Interviewer: What chemical problem does this site on a bacterial AB hydrolase-1 domain-containing protein pose?

Designer: It mixes greasy side chains with acidic and basic ones, mostly along helices, so a binder must cover the nonpolar surface while accommodating the charges beside it. All structures and binding outcomes here are computed, not measured.

Interviewer: The target sequence is: MKIVLVHGWGFHSGVWDALIPHLGDHEFHCIDLGFVRGGPRASNDMPADSLCIGHSFGVMWLLKHGPRPMRALVSIAGFDCLHKYVPKDVLAAMREGMRRNPQEQMRSFWKRGGFAGHEPGGELDTGGLRGGLDWISTWDAGEELKNLGAPVLALAARDDLVAREEMTEAIWGNGVAELHWLESGGHLLPLTHPQWCAEHINRFADDLES

The starting minibinder, 67 residues long, is: SSYERLKKIAREFMDEEELEEYLKKVEEVVKRGEKKGYTREQVLAFLADALNFAGIPPEVVLHAFFA

Predicted structure:
Amino acid sequence: MKIVLVHGWGFHSGVWDALIPHLGDHEFHCIDLGFVRGGPRASNDMPADSLCIGHSFGVMWLLKHGPRPMRALVSIAGFDCLHKYVPKDVLAAMREGMRRNPQEQMRSFWKRGGFAGHEPGGELDTGGLRGGLDWISTWDAGEELKNLGAPVLALAARDDLVAREEMTEAIWGNGVAELHWLESGGHLLPLTHPQWCAEHINRFADDLES
Amino acid sequence: SSYERLKKIAREFMDEEELEEYLKKVEEVVKRGEKKGYTREQVLAFLADALNFAGIPPEVVLHAFFA
């Protein structure tokens, strides 16, 4: 199967290091969005009819720019629009923090998210990070999700400090996705619970092939 | 209160020593916001949102909105 993987804001494709070994033999395409340099396995290829897996912002990016037709979408702690749930002034303050002292802003973001020990290695791409905040602040992929026409799997943790439970339920609940919850797993499920993620992804992928 | 909400959010990812240091910075920001004509509750509510959604340091809030 062809699998496209897209990391979230403030990360790179190292977020997939623990997950990919559990997914079996597939053609993997890890997209690098240009937030942190030195990420592994970078690819510019997004084959049509791929299973697309996004983490966090990567889901919204896939909804906007992912391959079409899309075989299916997997959301891991993802969202279709963030600015409906985060005040505009807060997003503006984050953009200002990235302008004034990007290293301090990223350190605080990673700490706030509970990412201790899971911070990506490598040099920040501050232009990429600011560009990503512009996307987060302005994009709404609600119509793209509504019109996707492909099966959706959503994996989430109830204790996620970034993609909070209420937002996740509002986006992926009510039959929009096959939604699975961990009670405790945080925001970085591909790193903290790779086997649990893979169990659901593998079953979901097998069902697509039936 | 906004102060209690802010402390609750901070405790999700700070230990008590970190929290004490953080709250000292918060009080500095509140003081400057009050000099700009904001109430204590207004400043604390924004700081709580900034921390909750984006992990924004108090000094960034100061420079973005209360400088």
């Amino acid at each position: 199967m062809k699998i496209v993987l897209v990391h979230g804001w403030g990360f790179h494709s190292g977020v997939w290091d623990a997950l990919i070994p559990h997914l079996g033999d597939h053609e993997f395409h890890c997209i690098d969005l240009g937030f942190v340099r030195g990420g592994p396995r970078a690819s510019n290829d997004m084959p049509a009819d791929s299973l697309c897996i996004g983490h966090s912002f990567g889901v919204m990016w896939l909804l906007k720019h992912g391959p079409r037709p899309m075989r299916a979408l997997v959301s891991i702690a993802g969202f279709d629009c963030l600015h409906k749930y985060v005040p505009k002034d807060v997003l503006a303050a984050m953009r200002e923090g990235m302008r004034r002292n990007p290293q301090e802003q990223m350190r605080s973001f990673w700490k706030r998210g509970g990412f201790a020990g899971h911070e990506p290695g490598g040099e920040l791409d501050t232009g990429g990070l600011r560009g990503g905040l512009d996307w987060i602040s302005t994009w709404d992929a609600g119509e793209e999700l509504k019109n996707l026409g492909a099966p959706v799997l959503a994996l989430a943790a109830r204790d996620d400090l970034v993609a909070r439970e209420e937002m996740t339920e509002a986006i992926w609940g009510n039959g929009v996705a096959e939604l699975h919850w961990l009670e405790s797993g945080g925001h970085l499920l591909p790193l903290t619970h790779p086997q649990w993620c893979a169990e659901h992804i593998n079953r979901f992928a097998d069902d697509l092939e039936s | 209160s906004s102060y209690e909400r802010l402390k609750k959010i901070a405790r999700e990812f700070m230990d008590e020593e970190e929290l004490e240091e953080y709250l000292k910075k918060v009080e500095e920001v509140v003081k400057r916001g009050e000099k700009k004509g904001y109430t204590r509750e207004q400043v604390l509510a924004f700081l709580a949102d900034a921390l909750n959604f984006a992990g924004i340091p108090p000094e960034v809030v100061l420079h973005a909105f209360f400088a």

The first candidate is Pro57Lys, in a binder loop where proline rests against the target's Ser108. Is it a poorer binder than the starting design?

Designer: No, it is predicted to be a far better one, and becomes the working design. Lys57 lies against the target's Glu104, and binder Ala54 gains backbone hydrogen bonds to Gln105 and Phe109. A few contacts go, including binder Glu12's salt bridge to Arg164. Lysine suits an acidic neighbour, and removing proline may also let the loop settle.

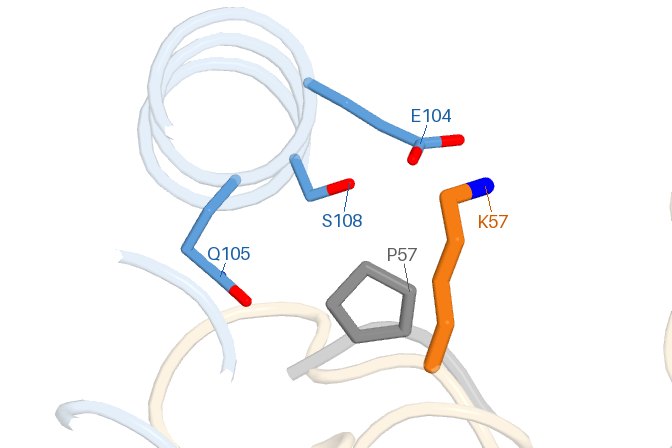
Pro57Lys near target Glu104, Gln105 and Ser108, with the old side chain gray, the new one orange and target residues blue. Dashes in these pictures mark polar contacts in a single prediction; the text follows the consensus of the predictions, so the two can differ.

Interviewer: Glu12, in the binder's first helix, now forms a salt bridge with the target's Arg112. Is Glu12Lys good or bad for binding?

Designer: Very bad, by prediction. The binder has no reliable placement, plausibly because an attraction to arginine becomes a repulsion.

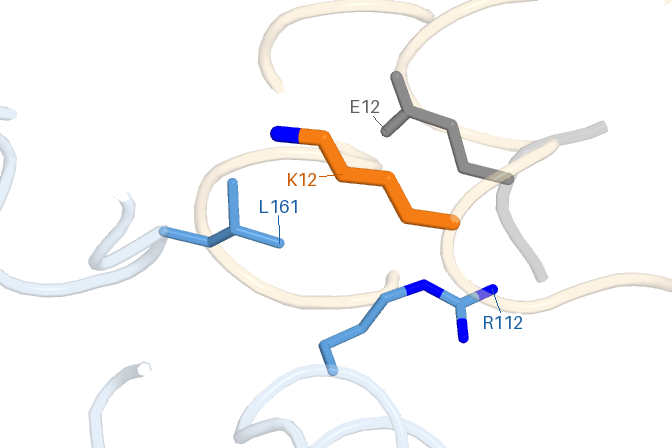
Glu12Lys with target Arg112 and Leu161.

Interviewer: Does Glu12Phe, replacing that same salt-bridging acid, sacrifice binding strength?

Designer: Yes, a great deal of predicted strength. Phe12 makes no lasting contact with the target. Since a neutral replacement also suffers, the negative charge itself probably matters.

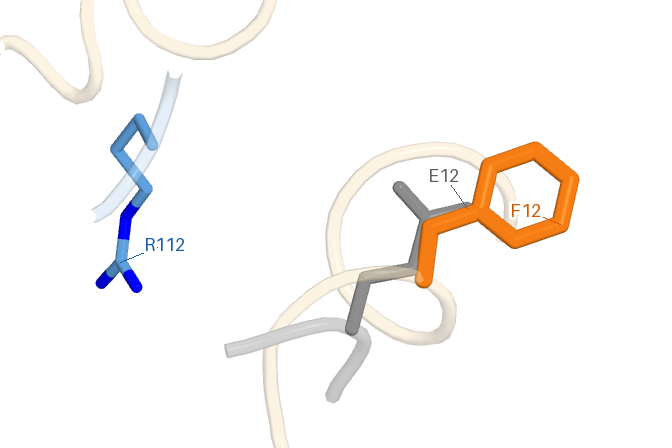
Glu12Phe with target Arg112.

Interviewer: Binder loop residue Ile56 sits against the target's Ala93 and Met94. Does Ile56Met undermine what the working design does well?

Designer: Yes, it severely undermines modelled binding, and the binder's position becomes uncertain. Methionine is nonpolar too, but its longer, unbranched chain may fit this patch poorly.

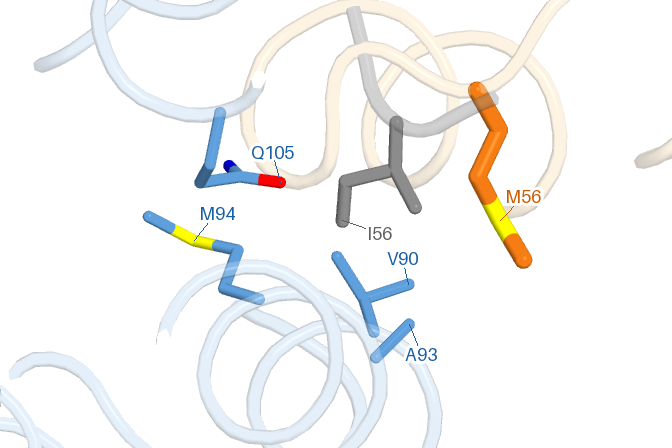
Ile56Met with target Val90, Ala93, Met94 and Gln105.

Interviewer: Does Ile56Val, at that same Ala93 and Met94 contact, bring about stronger binding?

Designer: No, predicted binding weakens. Valine reaches both residues, but binder Ala54 loses its backbone hydrogen bond with Phe109. Isoleucine's extra carbon may help hold the loop in register.

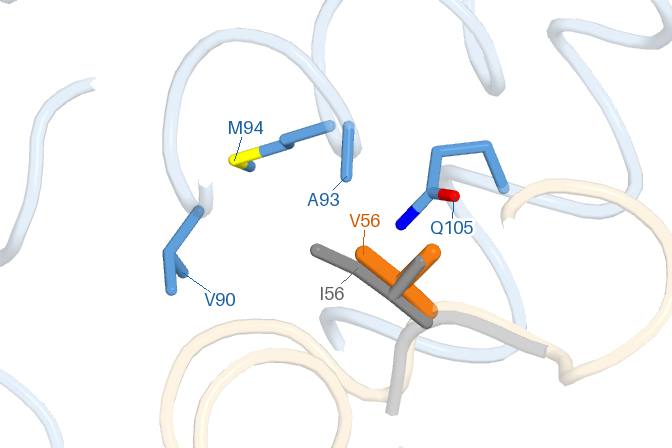
Ile56Val with target Val90, Ala93, Met94 and Gln105.

Interviewer: Ala54, in the same loop, touches the target's Met94 while its backbone bonds to Gln105 and Phe109. Would Ala54Ile be expected to raise or lower binding?

Designer: Lower it, most likely by a lot. No dependable binding arrangement emerges. Where the backbone approaches so closely, there is probably no room for a branched side chain.

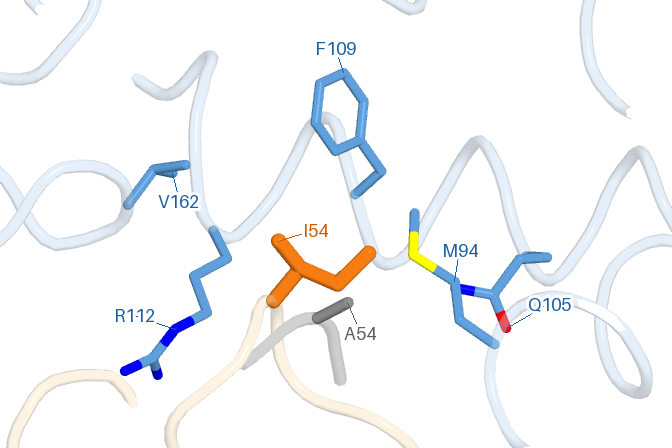
Ala54Ile with target Met94, Gln105, Phe109, Arg112 and Val162.

Interviewer: Binder loop residue Phe13 lies on the target's Lys111 and Arg112, with a backbone hydrogen bond to Lys111. Is the Phe13Trp variant a poorer binder?

Designer: Yes, much poorer in the prediction. Tryptophan still touches both, but that hydrogen bond disappears, as does binder Glu18's salt bridge to Lys111. The larger ring may displace the lysine.

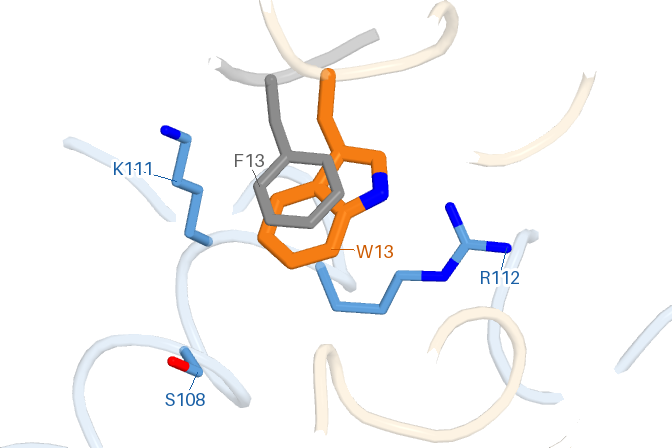
Phe13Trp with target Ser108, Lys111 and Arg112.

Interviewer: In the working design, Glu18 on the second helix has that salt bridge to the target's Lys111. Good or bad for binding: Glu18Gln?

Designer: Bad, with a large predicted loss and no trustworthy placement. Glutamine keeps roughly the shape but drops the charge, suggesting that the ion pair is what counts.

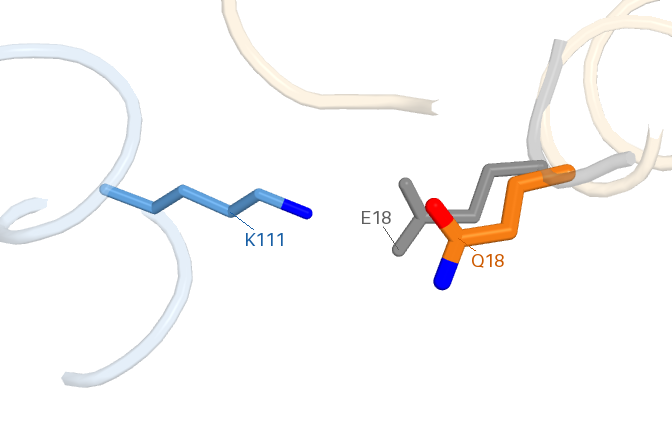
Glu18Gln, laid onto the earlier design's pose, with target Lys111.

Interviewer: Asn52, in the binder's third helix, hydrogen-bonds to the target's Arg112 and Arg164. Does Asn52Arg sacrifice binding strength?

Designer: Yes, computed strength falls sharply. Arg52 keeps a backbone bond to Arg112 and finds a salt bridge with Glu166, but presses against the like-charged Arg164. Binder Ala54 also loses its bond to Phe109. Repulsion and bulk probably outweigh the new pairing.

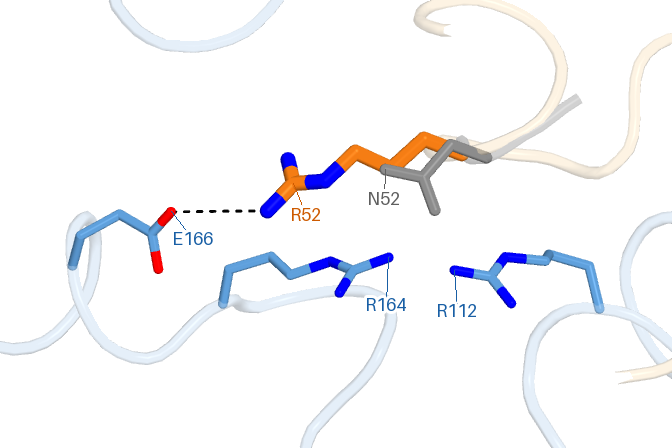
Asn52Arg with target Arg112, Arg164 and Glu166.

Interviewer: Does Asn52Ser undermine what the working design achieves at those two arginines?

Designer: Yes, predicted binding suffers heavily. Serine bonds to the target's Arg164 and the Leu161 backbone, but holds Arg112 only through a backbone bond, and the Ala54 link to Phe109 is again missing. It may be too short to engage both arginines well.

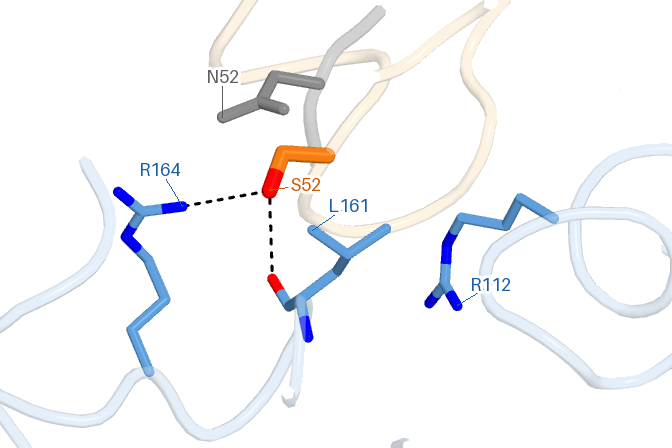
Asn52Ser with target Arg112, Leu161 and Arg164.

Interviewer: Phe65, in the binder's fourth helix, covers the target's Asp89 and Ala93. Does Phe65Leu bring about stronger binding?

Designer: No, modelled binding weakens. Leucine keeps no consistent hold on the target, although binder His63 gains contact with Glu96, and Ala64 with Ala93. The ring's reach seems useful here.

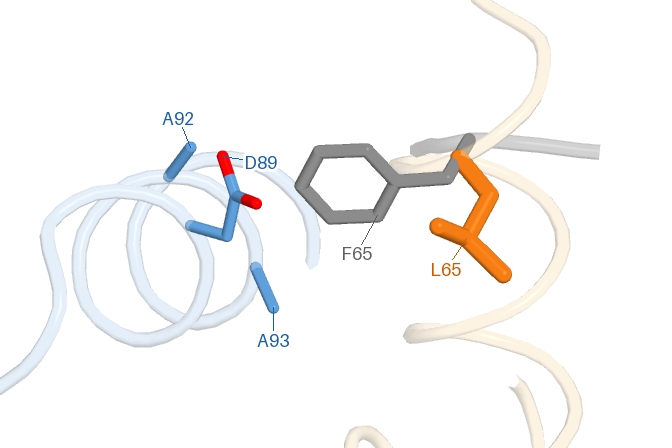
Phe65Leu with target Asp89, Ala92 and Ala93.

Interviewer: Would Asn52Asp, replacing the amide that bonds to the target's Arg112 and Arg164, be expected to raise or lower binding?

Designer: Raise it, most likely, and this becomes the working design. Asp52 forms salt bridges and backbone hydrogen bonds with both arginines. It appears to supply what arginine and serine cannot: asparagine's size with a complementary charge.

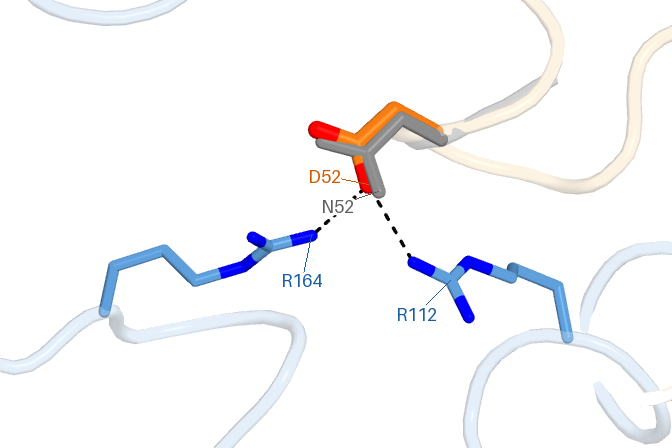
Asn52Asp with target Arg112 and Arg164.

Interviewer: Phe46, also in the binder's third helix, leans on the target's Asp89 and Val90. Is Phe46Leu a poorer binder than the working design?

Designer: No, it is predicted to bind better, and is carried forward. Leu46 touches only Asp89, so the contacts do not explain the gain.

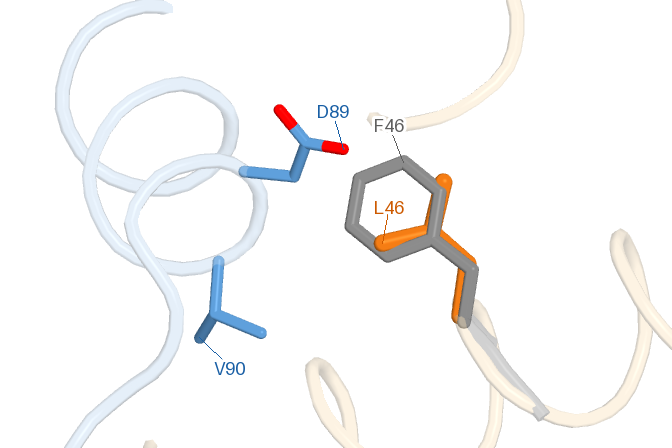
Phe46Leu with target Asp89 and Val90.

Interviewer: Binder Ile56 still rests on the target's Ala93 and Met94. Is Ile56Asp good or bad for binding?

Designer: Very bad, the prediction says, and where the binder sits is unclear. Burying a charge against nonpolar side chains is probably costly. With methionine and valine, this suggests that both shape and greasiness matter.

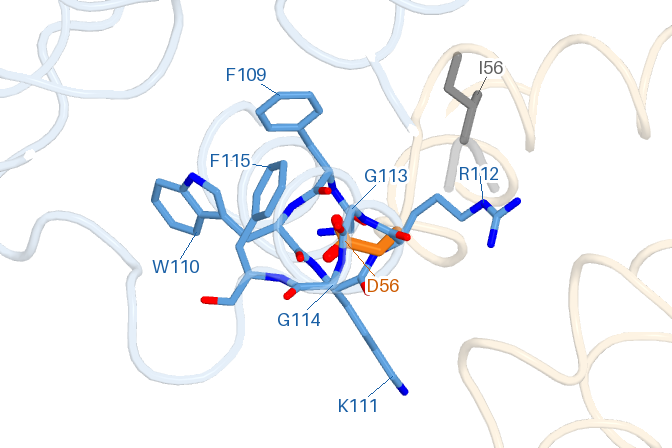
Ile56Asp, laid onto the earlier design's pose, with the target stretch from Ser108 to Phe115.

Interviewer: Ala64, in the binder's fourth helix, contacts the target's Glu96. Does Ala64Gly sacrifice binding strength?

Designer: Yes, much of the predicted strength is lost. Glycine only grazes Glu96. Removing the methyl group takes away packing and may also loosen the helix.

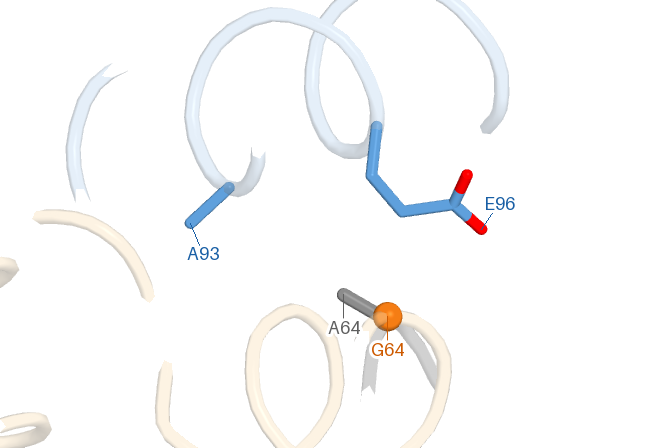
Ala64Gly with target Ala93 and Glu96.

Interviewer: Which design comes out best overall?

Designer: Phe46Leu/Asn52Asp/Pro57Lys, which is predicted to bind far better than the start, with a confidently modelled interface. Its sequence is: SSYERLKKIAREFMDEEELEEYLKKVEEVVKRGEKKGYTREQVLALLADALDFAGIKPEVVLHAFFA

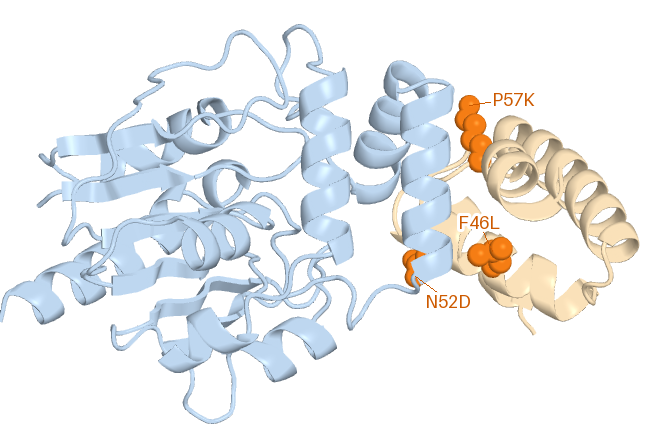
The whole final complex, with the target pale blue, the binder pale orange and the side chains that differ from the start as orange spheres.

Interviewer: What does this target want from a binder?

Designer: The predictions favor matched charges: binder Glu12 against target Arg112, Glu18 against Lys111, Asp52 against both Arg112 and Arg164, and Lys57 against Glu104, a salt bridge in the final design.

They also favor closely fitted nonpolar side chains. A small Ala54 lets the binder's backbone bond to the target's Gln105 and Phe109, while Ile56 covers Ala93 and Met94. Binder Phe53, never varied, lies across Leu82, Val86, Val90, Leu91 and Met94. Phenylalanine is preferred at binder positions 13 and 65, leucine at 46 and alanine at 64.

They disfavor positive charge facing the target's Arg112 and Arg164, removal of the binder's paired acids, extra bulk at 13 or 54, a charged or reshaped residue at 56, and smaller residues at 64 or 65.